Substitutions in a minibinder against small ribosomal subunit protein cS23

The target is small ribosomal subunit protein cS23 from Corallinoideae.

Target sequence: MKKFTFKILWLENNVALAIDHVVDHGYSPLTSYFFWPRNDAWVQIKTELDSKPWISENDKIDLLNKATAIINYWQENGKEKSILKAQNKFPEFIFCGNN

Starting minibinder sequence: MSEEERELLKALLEFLERLRPYNPAQYEQIKRSLKQLPEEDYIEFLEVEFADYAETSEEPEFKREWEEVERRIRQ

A model of the two together, with the target as the first chain:
């Protein structure tokens, strides 16, 4: 059973990443949104996860690797930043946004 | 920013204040997010956030209020 997931806002000039805790009837926010490239969202996520000692090191590594993957995908897909293609590539994440 | 975009932003910011009694934590999270963004990114961010909250919230009054705002915006 998945303990955490990303919630992703797919925006024109930014991608926003937040981590949610998976709970019985949905999701509970674990972090606020961090915006790439407006800020260095990866470093912000790492700092936030490091501040939470009850999260296992394996979970932190997994979440950071996933954050890298979605940031790289958003960055590399240029003008064609389709939320539908992103959802297909990362079906495990929760996406919100306009196409 | 166009006059139409300015009026839309004003309506969205007014609607944000109506979220506060339903979910103060979400209200504060949205305010923190706006501080990270320039004003030209506010409209898309707020529309995405309000649509998502309306879909996932178990607050039927908030959902109805957002649907009313959304209809007006699309007019």
């Amino acid at each position: 059973m998945k303990k955490f997931t990303f919630k992703i806002l797919w925006l024109e000039n930014n991608v926003a990443l937040a981590i949610d805790h998976v709970v019985d009837h949905g999701y509970s926010p674990l972090t606020s949104y961090f915006f790439w490239p407006r800020n260095d969202a990866w470093v912000q996520i790492k700092t936030e996860l490091d501040s939470k000692p009850w999260i296992s090191e394996n979970d932190k590594i997994d979440l950071l690797n996933k954050a890298t993957a979605i940031i790289n995908y958003w960055q590399e897909n240029g003008k064609e930043k389709s939320i539908l293609k992103a959802q297909n590539k990362f079906p495990e994440f929760i996406f919100c946004g306009n196409n | 920013m166009s006059e139409e975009e300015r009026e839309l932003l004003k309506a969205l910011l007014e609607f944000l204040e109506r979220l506060r009694p339903y979910n103060p934590a979400q209200y504060e999270q949205i305010k923190r997010s706006l501080k990270q963004l320039p004003e030209e990114d506010y409209i898309e961010f707020l529309e995405v956030e309000f649509a998502d909250y309306a879909e996932t919230s178990e607050e039927p009054e908030f959902k109805r209020e957002w649907e009313e705002v959304e209809r007006r915006i699309r007019q």

All structures and binding effects described here are computed predictions, not experimental measurements.

1. The E44A mutant is predicted to bind more weakly than the starting design. Glu44, in the binder's third helix, lies against the target's Leu11 and Glu12 and forms a hydrogen bond with the Glu12 backbone. Alanine removes a close approach of two negative charges, but it also gives up the hydrogen bond and most of the side chain. The mutant's placement is uncertain, so one can only infer that the loss outweighs the relief. The starting design remains the running best.

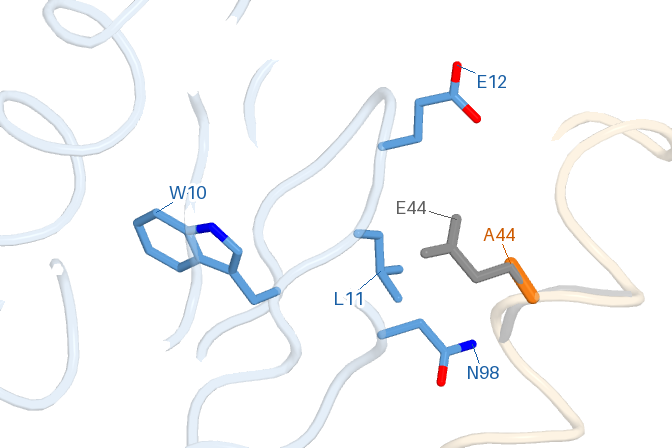
E44A overlaid on the earlier pose near target Leu11 and Glu12, with the old side chain gray, the new one orange and target residues blue. Only one of the repeated predictions is pictured each time, with dashes for its possible hydrogen bonds; only those that persist from model to model count as bonds in the text.

2. With E44D, the modelled interface deteriorates sharply. Aspartate keeps the charge but is one methylene shorter, and may be unable to both cover target Leu11 and reach the Glu12 backbone. No reliable binding arrangement emerges to confirm this, and Glu44 stays.

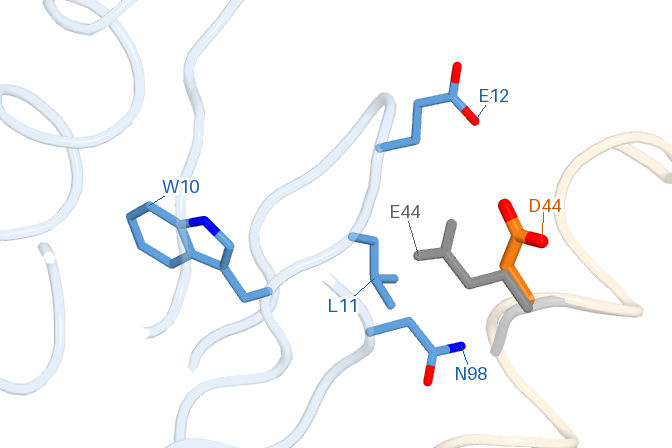
E44D overlaid on the earlier pose beside target Trp10, Leu11 and Glu12.

3. P38V/D41L/E47K is expected to be a much weaker binder. In the running best, the binder's loop residue Pro38 rests against target Arg38, while Asp41 in the third helix forms a salt bridge with that arginine and hydrogen bonds with target Asn13 and Asn14. Binder Glu47 only grazes target Asn98. A leucine side chain can make none of the polar interactions of Asp41, which is a plausible cost, but the mutant has no dependable pose and the substitutions cannot be judged separately. None is kept.

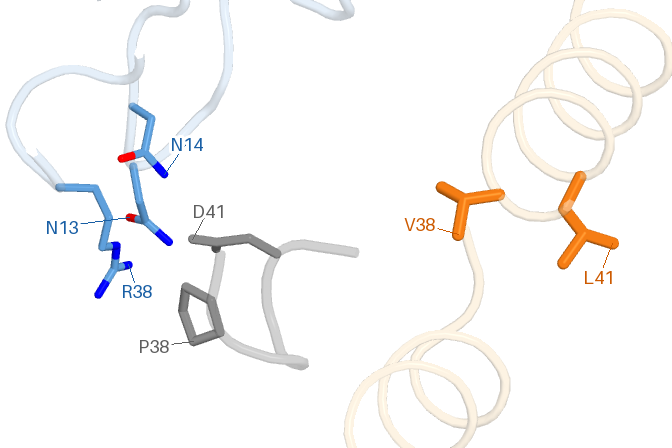
D41L and P38V overlaid on the earlier pose near target Asn13, Asn14 and Arg38.

4. E44Y is strongly disfavored by the calculation. Tyrosine offers ample surface and a hydroxyl group, but its rigid ring probably cannot follow glutamate's path past target Leu11 to the Glu12 backbone. The model cannot place this mutant with confidence, and it is dropped.

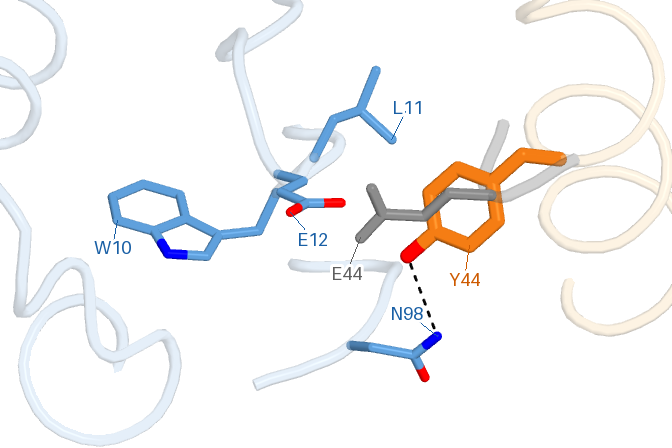
E44Y beside target Trp10, Leu11 and Glu12.

5. Q29T/D41Q/E44I is predicted to bind far more weakly. Gln29, in the binder's second helix, has only marginal contact with target Pro29 at this stage. Glutamine at binder position 41 lacks the charge that pairs with target Arg38, and isoleucine at 44 has no polar tip for the Glu12 backbone. Either loss could matter, but the pose is unresolved and the running best is unchanged.

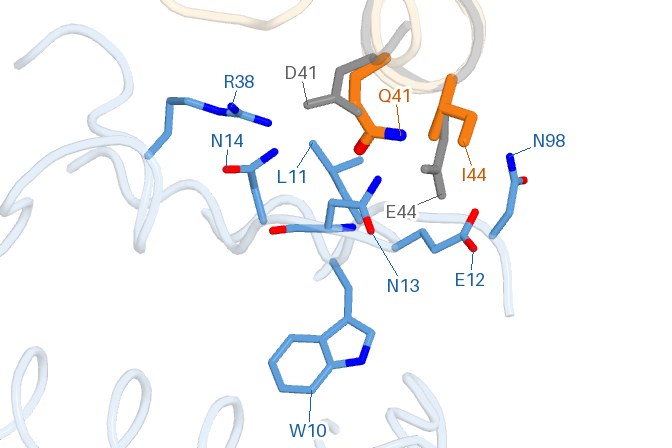
E44I and D41Q overlaid on the earlier pose near target Leu11, Glu12, Asn13, Asn14 and Arg38.

6. D41K/E44F/V48S is predicted to be very harmful. Lysine brings a positive charge to the position facing target Arg38, and phenylalanine cannot make the side-chain hydrogen bond of binder Glu44. Serine replaces binder Val48, whose nonpolar branch covers target Leu11, Cys96 and Gly97. Each could weaken the third helix's hold, but no trustworthy pose shows how, and all are discarded.

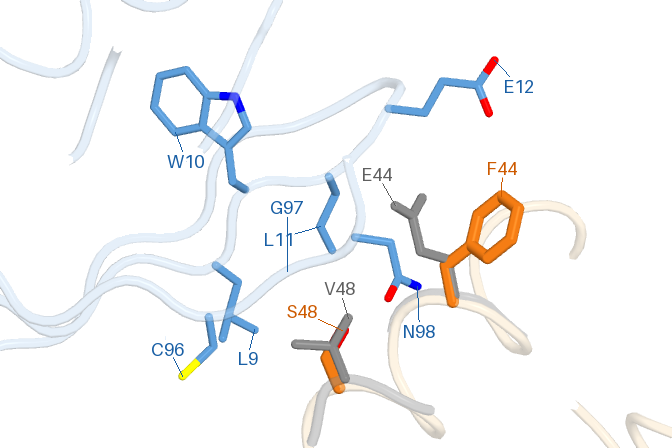
E44F and V48S overlaid on the earlier pose near target Leu9, Leu11, Glu12, Cys96 and Gly97.

7. The E44P mutant is expected to be a far weaker binder. Proline cannot reproduce glutamate's bond to the target Glu12 backbone, and it tends to disrupt helices because it lacks a backbone amide hydrogen. Again the placement is uncertain. The substitutions tried at this position suggest a need for both the reach and the polar end of glutamate, which is retained.

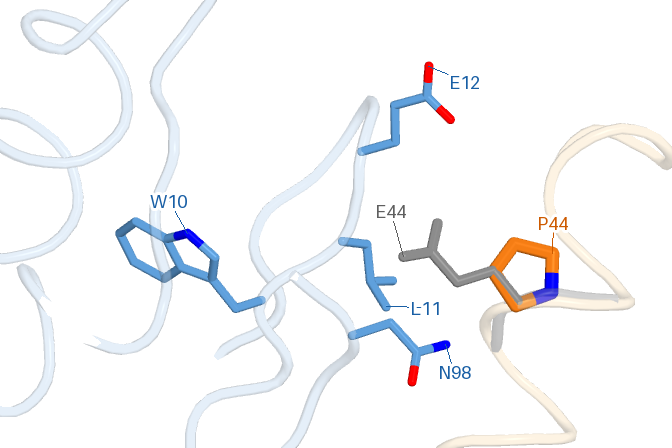
E44P overlaid on the earlier pose beside target Leu11 and Glu12.

8. D52M is predicted to bind much more tightly. Asp52, farther along the binder's third helix, forms a salt bridge with target Lys7 and touches Cys96. Methionine gives up the salt bridge but spreads across target Lys7, Leu9, Ile94, Phe95 and Cys96, a largely nonpolar strand surface that probably suits a flexible, oily side chain better than a short acid. In the binder's second helix, Gln26 and Gln29 now form hydrogen bonds with Lys7, and Ala25 meets target Pro29. Binder Asp41 loses its bonds to target Asn13 and Asn14, and binder Glu49 leaves target Leu9. This mutant becomes the running best.

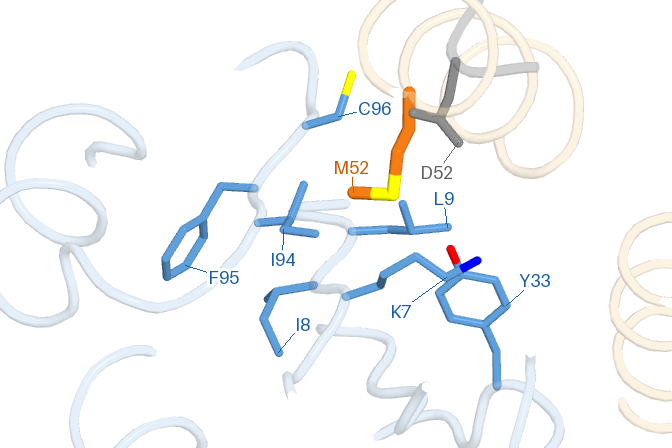
D52M among target Lys7, Leu9, Ile94, Phe95 and Cys96.

9. D41E is predicted to be harmless, with no clear gain. Glutamate keeps the salt bridge that binder Asp41 makes with target Arg38, presumably because the flexible arginine can meet an acid of either length. The running best keeps Asp41.

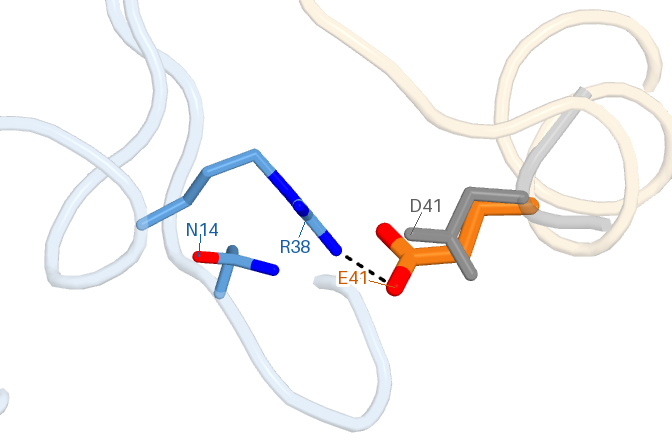
D41E near target Asn14 and Arg38.

10. With L37W, the modelled interface deteriorates greatly. Leu37 sits in the loop between the binder's second and third helices and leans on target Phe35. Tryptophan is also hydrophobic, but its large indole may not fit the space. Without a settled pose this remains an inference, and Leu37 stays.

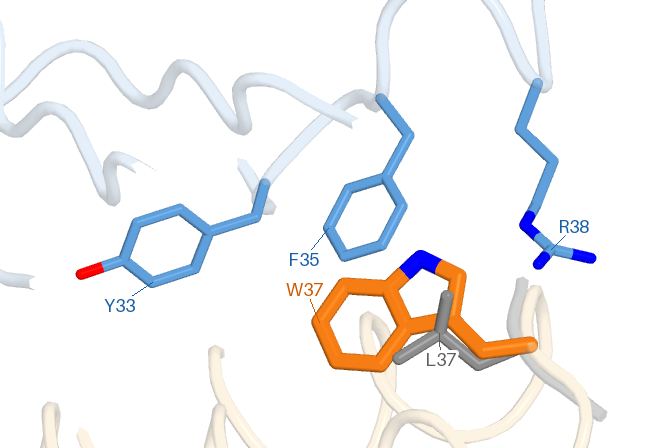
L37W near target Tyr33, Phe35 and Arg38.

11. R32N is expected to bind about as well as the running best. Arg32, in the binder's second helix, only brushes target Ser32, and asparagine does the same. Neither the length nor the charge of arginine seems important here, and the substitution is not carried forward.

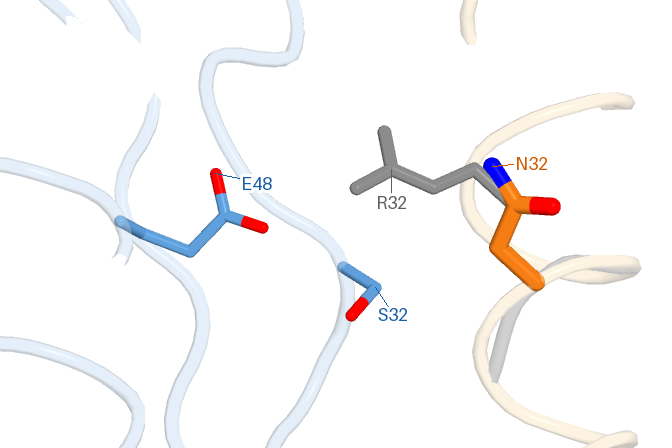
R32N near target Ser32 and Glu48.

12. L8K/Q26H/E49A is favored by the calculation. Position 8, in the binder's first helix, has no persistent target contact as either leucine or lysine. Histidine at 26 preserves the hydrogen bond to target Lys7 and adds contact with target Pro29. Alanine at 49 gives up glutamate's hydrogen bond and packing with target Tyr33, and only skims Leu9. Elsewhere, binder Gln36 switches a hydrogen bond from target Ser32 to Gln44, and binder Thr56 settles against target Ile94. The added packing may explain the gain, but no single substitution can be credited. All three join Met52 in the new running best.

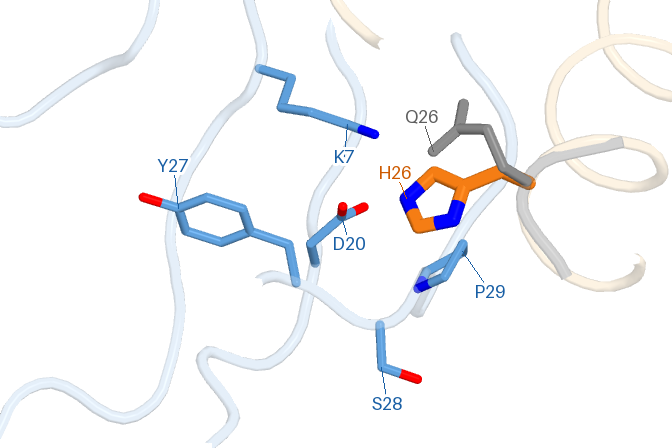
Q26H near target Lys7, Asp20, Tyr27 and Pro29.

13. M52Y is predicted to bind more weakly. Tyrosine still meets target Lys7, Leu9, Ile94 and Cys96 and adds a hydrogen bond to the Ile94 backbone, but it loses Phe95. Binder Thr56 also parts from target Tyr27, and binder Gln36 returns from target Gln44 to Ser32. A rigid ring probably conforms to this patch less well than methionine, and the new hydrogen bond does not appear to compensate. Met52 is retained.

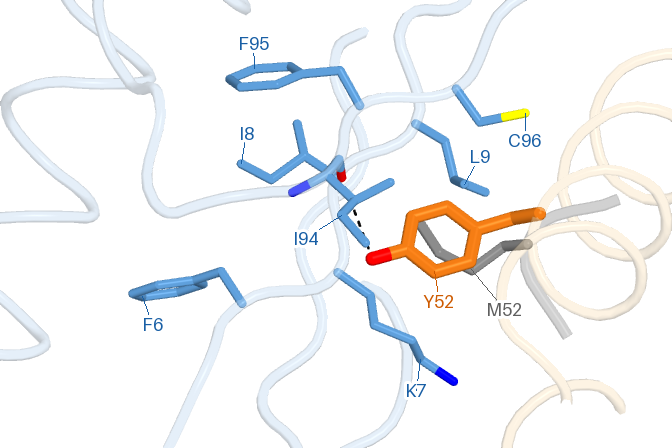
M52Y among target Lys7, Leu9, Ile94, Phe95 and Cys96.

14. E58G is neither favored nor disfavored by the calculation. Glu58, in the loop after the binder's third helix, has only a glancing contact with target His25, and glycine makes no lasting one. The position appears peripheral, and the running best stands.

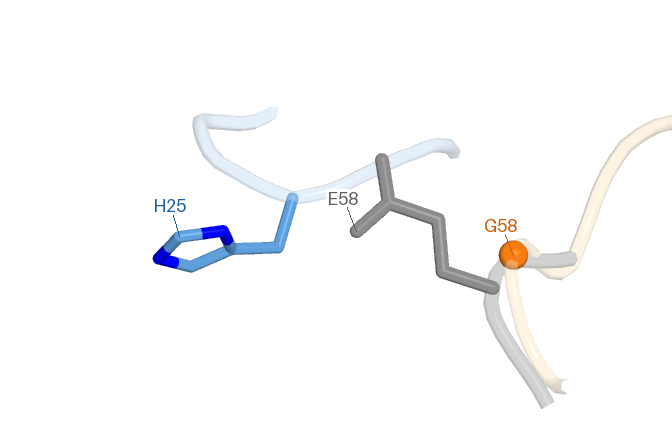
E58G near target His25.

15. With Q29H, the modelled interface is about as good as before. In the running best, binder Gln29 forms hydrogen bonds with target Lys7, Asp20 and the Thr31 backbone, and lies against Pro29, Ser32 and Tyr33. Histidine keeps the backbone bond and nestles against Pro29, Thr31 and Ser32, but loses Lys7, Asp20 and Tyr33. Binder Ala25 and His26 also leave target Pro29, and binder Ser33 loses its packing with target Tyr33. Binder Thr56 now touches and hydrogen-bonds to Lys7, which may offset these losses. Gln29 stays.

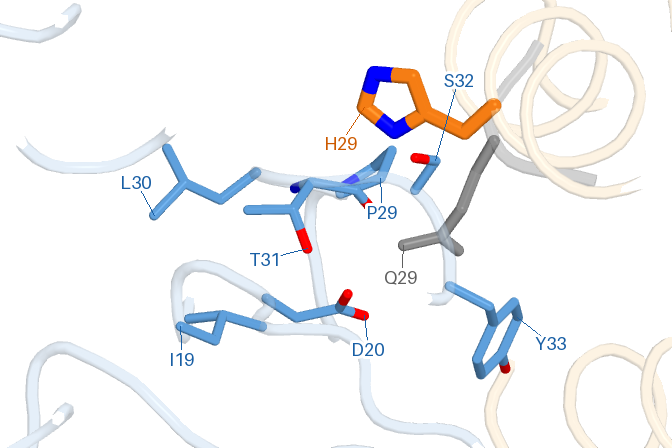
Q29H near target Asp20, Pro29, Thr31, Ser32 and Tyr33.

16. L37R/V48I/T56S is expected to be a much weaker binder. Arginine at 37 still contacts target Phe35 and gains a hydrogen bond to Asn39, but it presses a positive charge close to target Arg38. Isoleucine at 48 covers the same target residues as valine: Leu9, Leu11, Cys96 and Gly97. Serine at 56 lacks threonine's methyl group and no longer rests on target Tyr27 and Ile94. The binder's second helix also loses contacts with target Ser32, Tyr33 and Phe35, although binder Arg32 gains a salt bridge with target Glu48. Repulsion and lost packing are plausible causes, but their shares are unknown. The mutant is set aside.

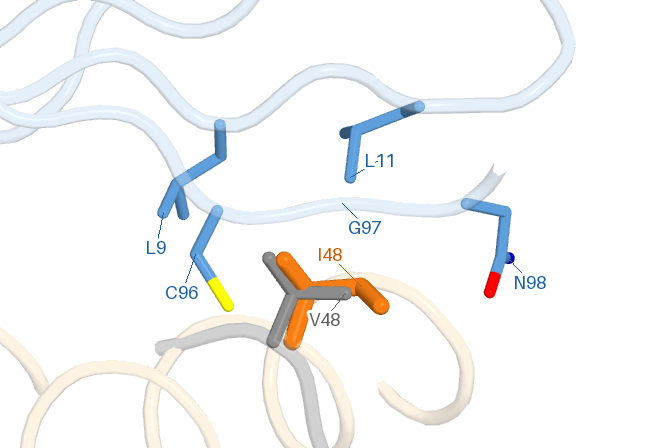
V48I among target Leu9, Leu11, Cys96 and Gly97.

17. A51S is predicted to leave binding essentially unchanged. Ala51, in the binder's third helix, lies at the fringe of target Cys96, and serine makes the same faint contact. The added hydroxyl finds no evident target partner, and alanine is kept.

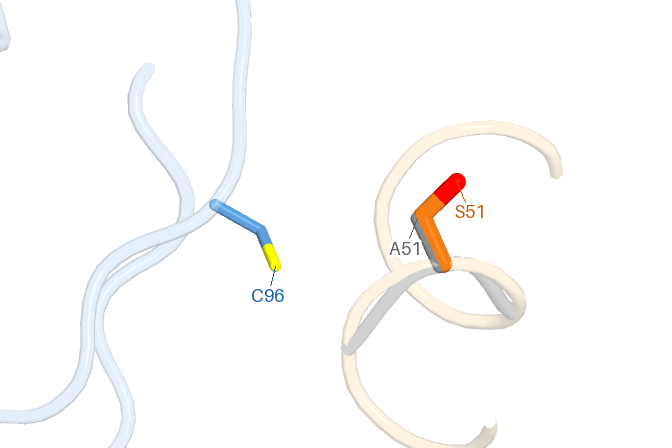
A51S beside target Cys96.

18. H26L/L37I/P38Y is expected to bind about as tightly as the running best. Leucine at 26 loses histidine's contacts with target Lys7 and Pro29, while isoleucine at 37 stays on target Phe35 and tyrosine at 38 stays on target Arg38. Binder Gln29 loses its bonds to target Lys7 and Asp20 and its packing with Ser32. In possible compensation, binder Thr56 bonds to Lys7, and binder Gln36 gains contacts with target Ser32 and Phe34. The substitutions are not carried forward.

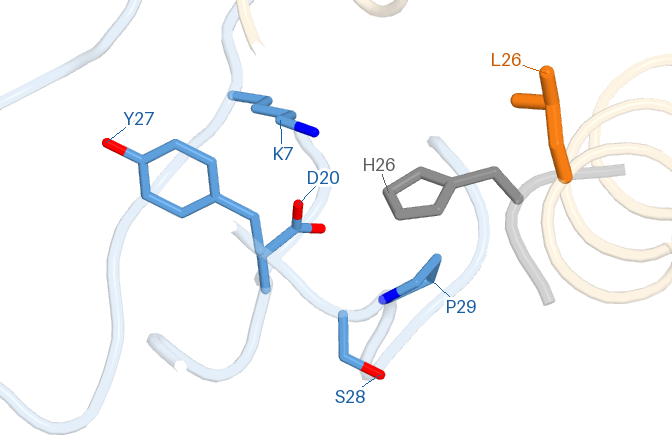
H26L near target Lys7, Asp20, Tyr27 and Pro29.

The best design overall is mutant 12, which carries L8K/Q26H/E49A/D52M. It is predicted to bind much more tightly than the starting design, and its interface is modelled with confidence.

Final sequence: MSEEEREKLKALLEFLERLRPYNPAHYEQIKRSLKQLPEEDYIEFLEVAFAMYAETSEEPEFKREWEEVERRIRQ

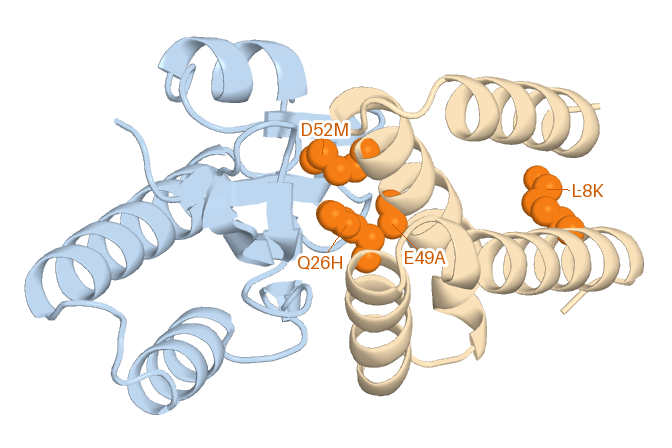
The final complex, with the target pale blue, the binder pale orange and the side chains that differ from the start shown as orange spheres.

The predictions favor a binder whose third helix covers the target's nonpolar strand surface. Position 52 does best with flexible methionine, reaching from target Lys7 and Leu9 to Ile94, Phe95 and Cys96; tyrosine and aspartate are both poorer. Around it, binder Val48 covers target Leu9, Leu11, Cys96 and Gly97, binder Thr56 meets Tyr27 and Ile94, and binder Phe45, which was never varied, contacts Leu9, Tyr33 and Phe35. At the polar end of this helix, the calculation favors glutamate at 44, bonded to the target Glu12 backbone despite the nearby like charge, and accepts either acid at 41 opposite target Arg38.

The binder's loop appears to need a medium-sized aliphatic residue at 37 against target Phe35. In the second helix, Ser33 and Gln36 bond to the target Tyr33 backbone, while His26 and Gln29 engage target Lys7 and Pro29, although these last contacts seem exchangeable when Thr56 takes up Lys7. Binder positions 32, 51 and 58 tolerate the substitutions tried. The predictions argue against replacing Glu44 or putting tryptophan at 37 and, less certainly because they were tested only in combinations, against removing the acid at 41, placing a positive charge beside target Arg38, or trimming positions 48 and 56 to serine.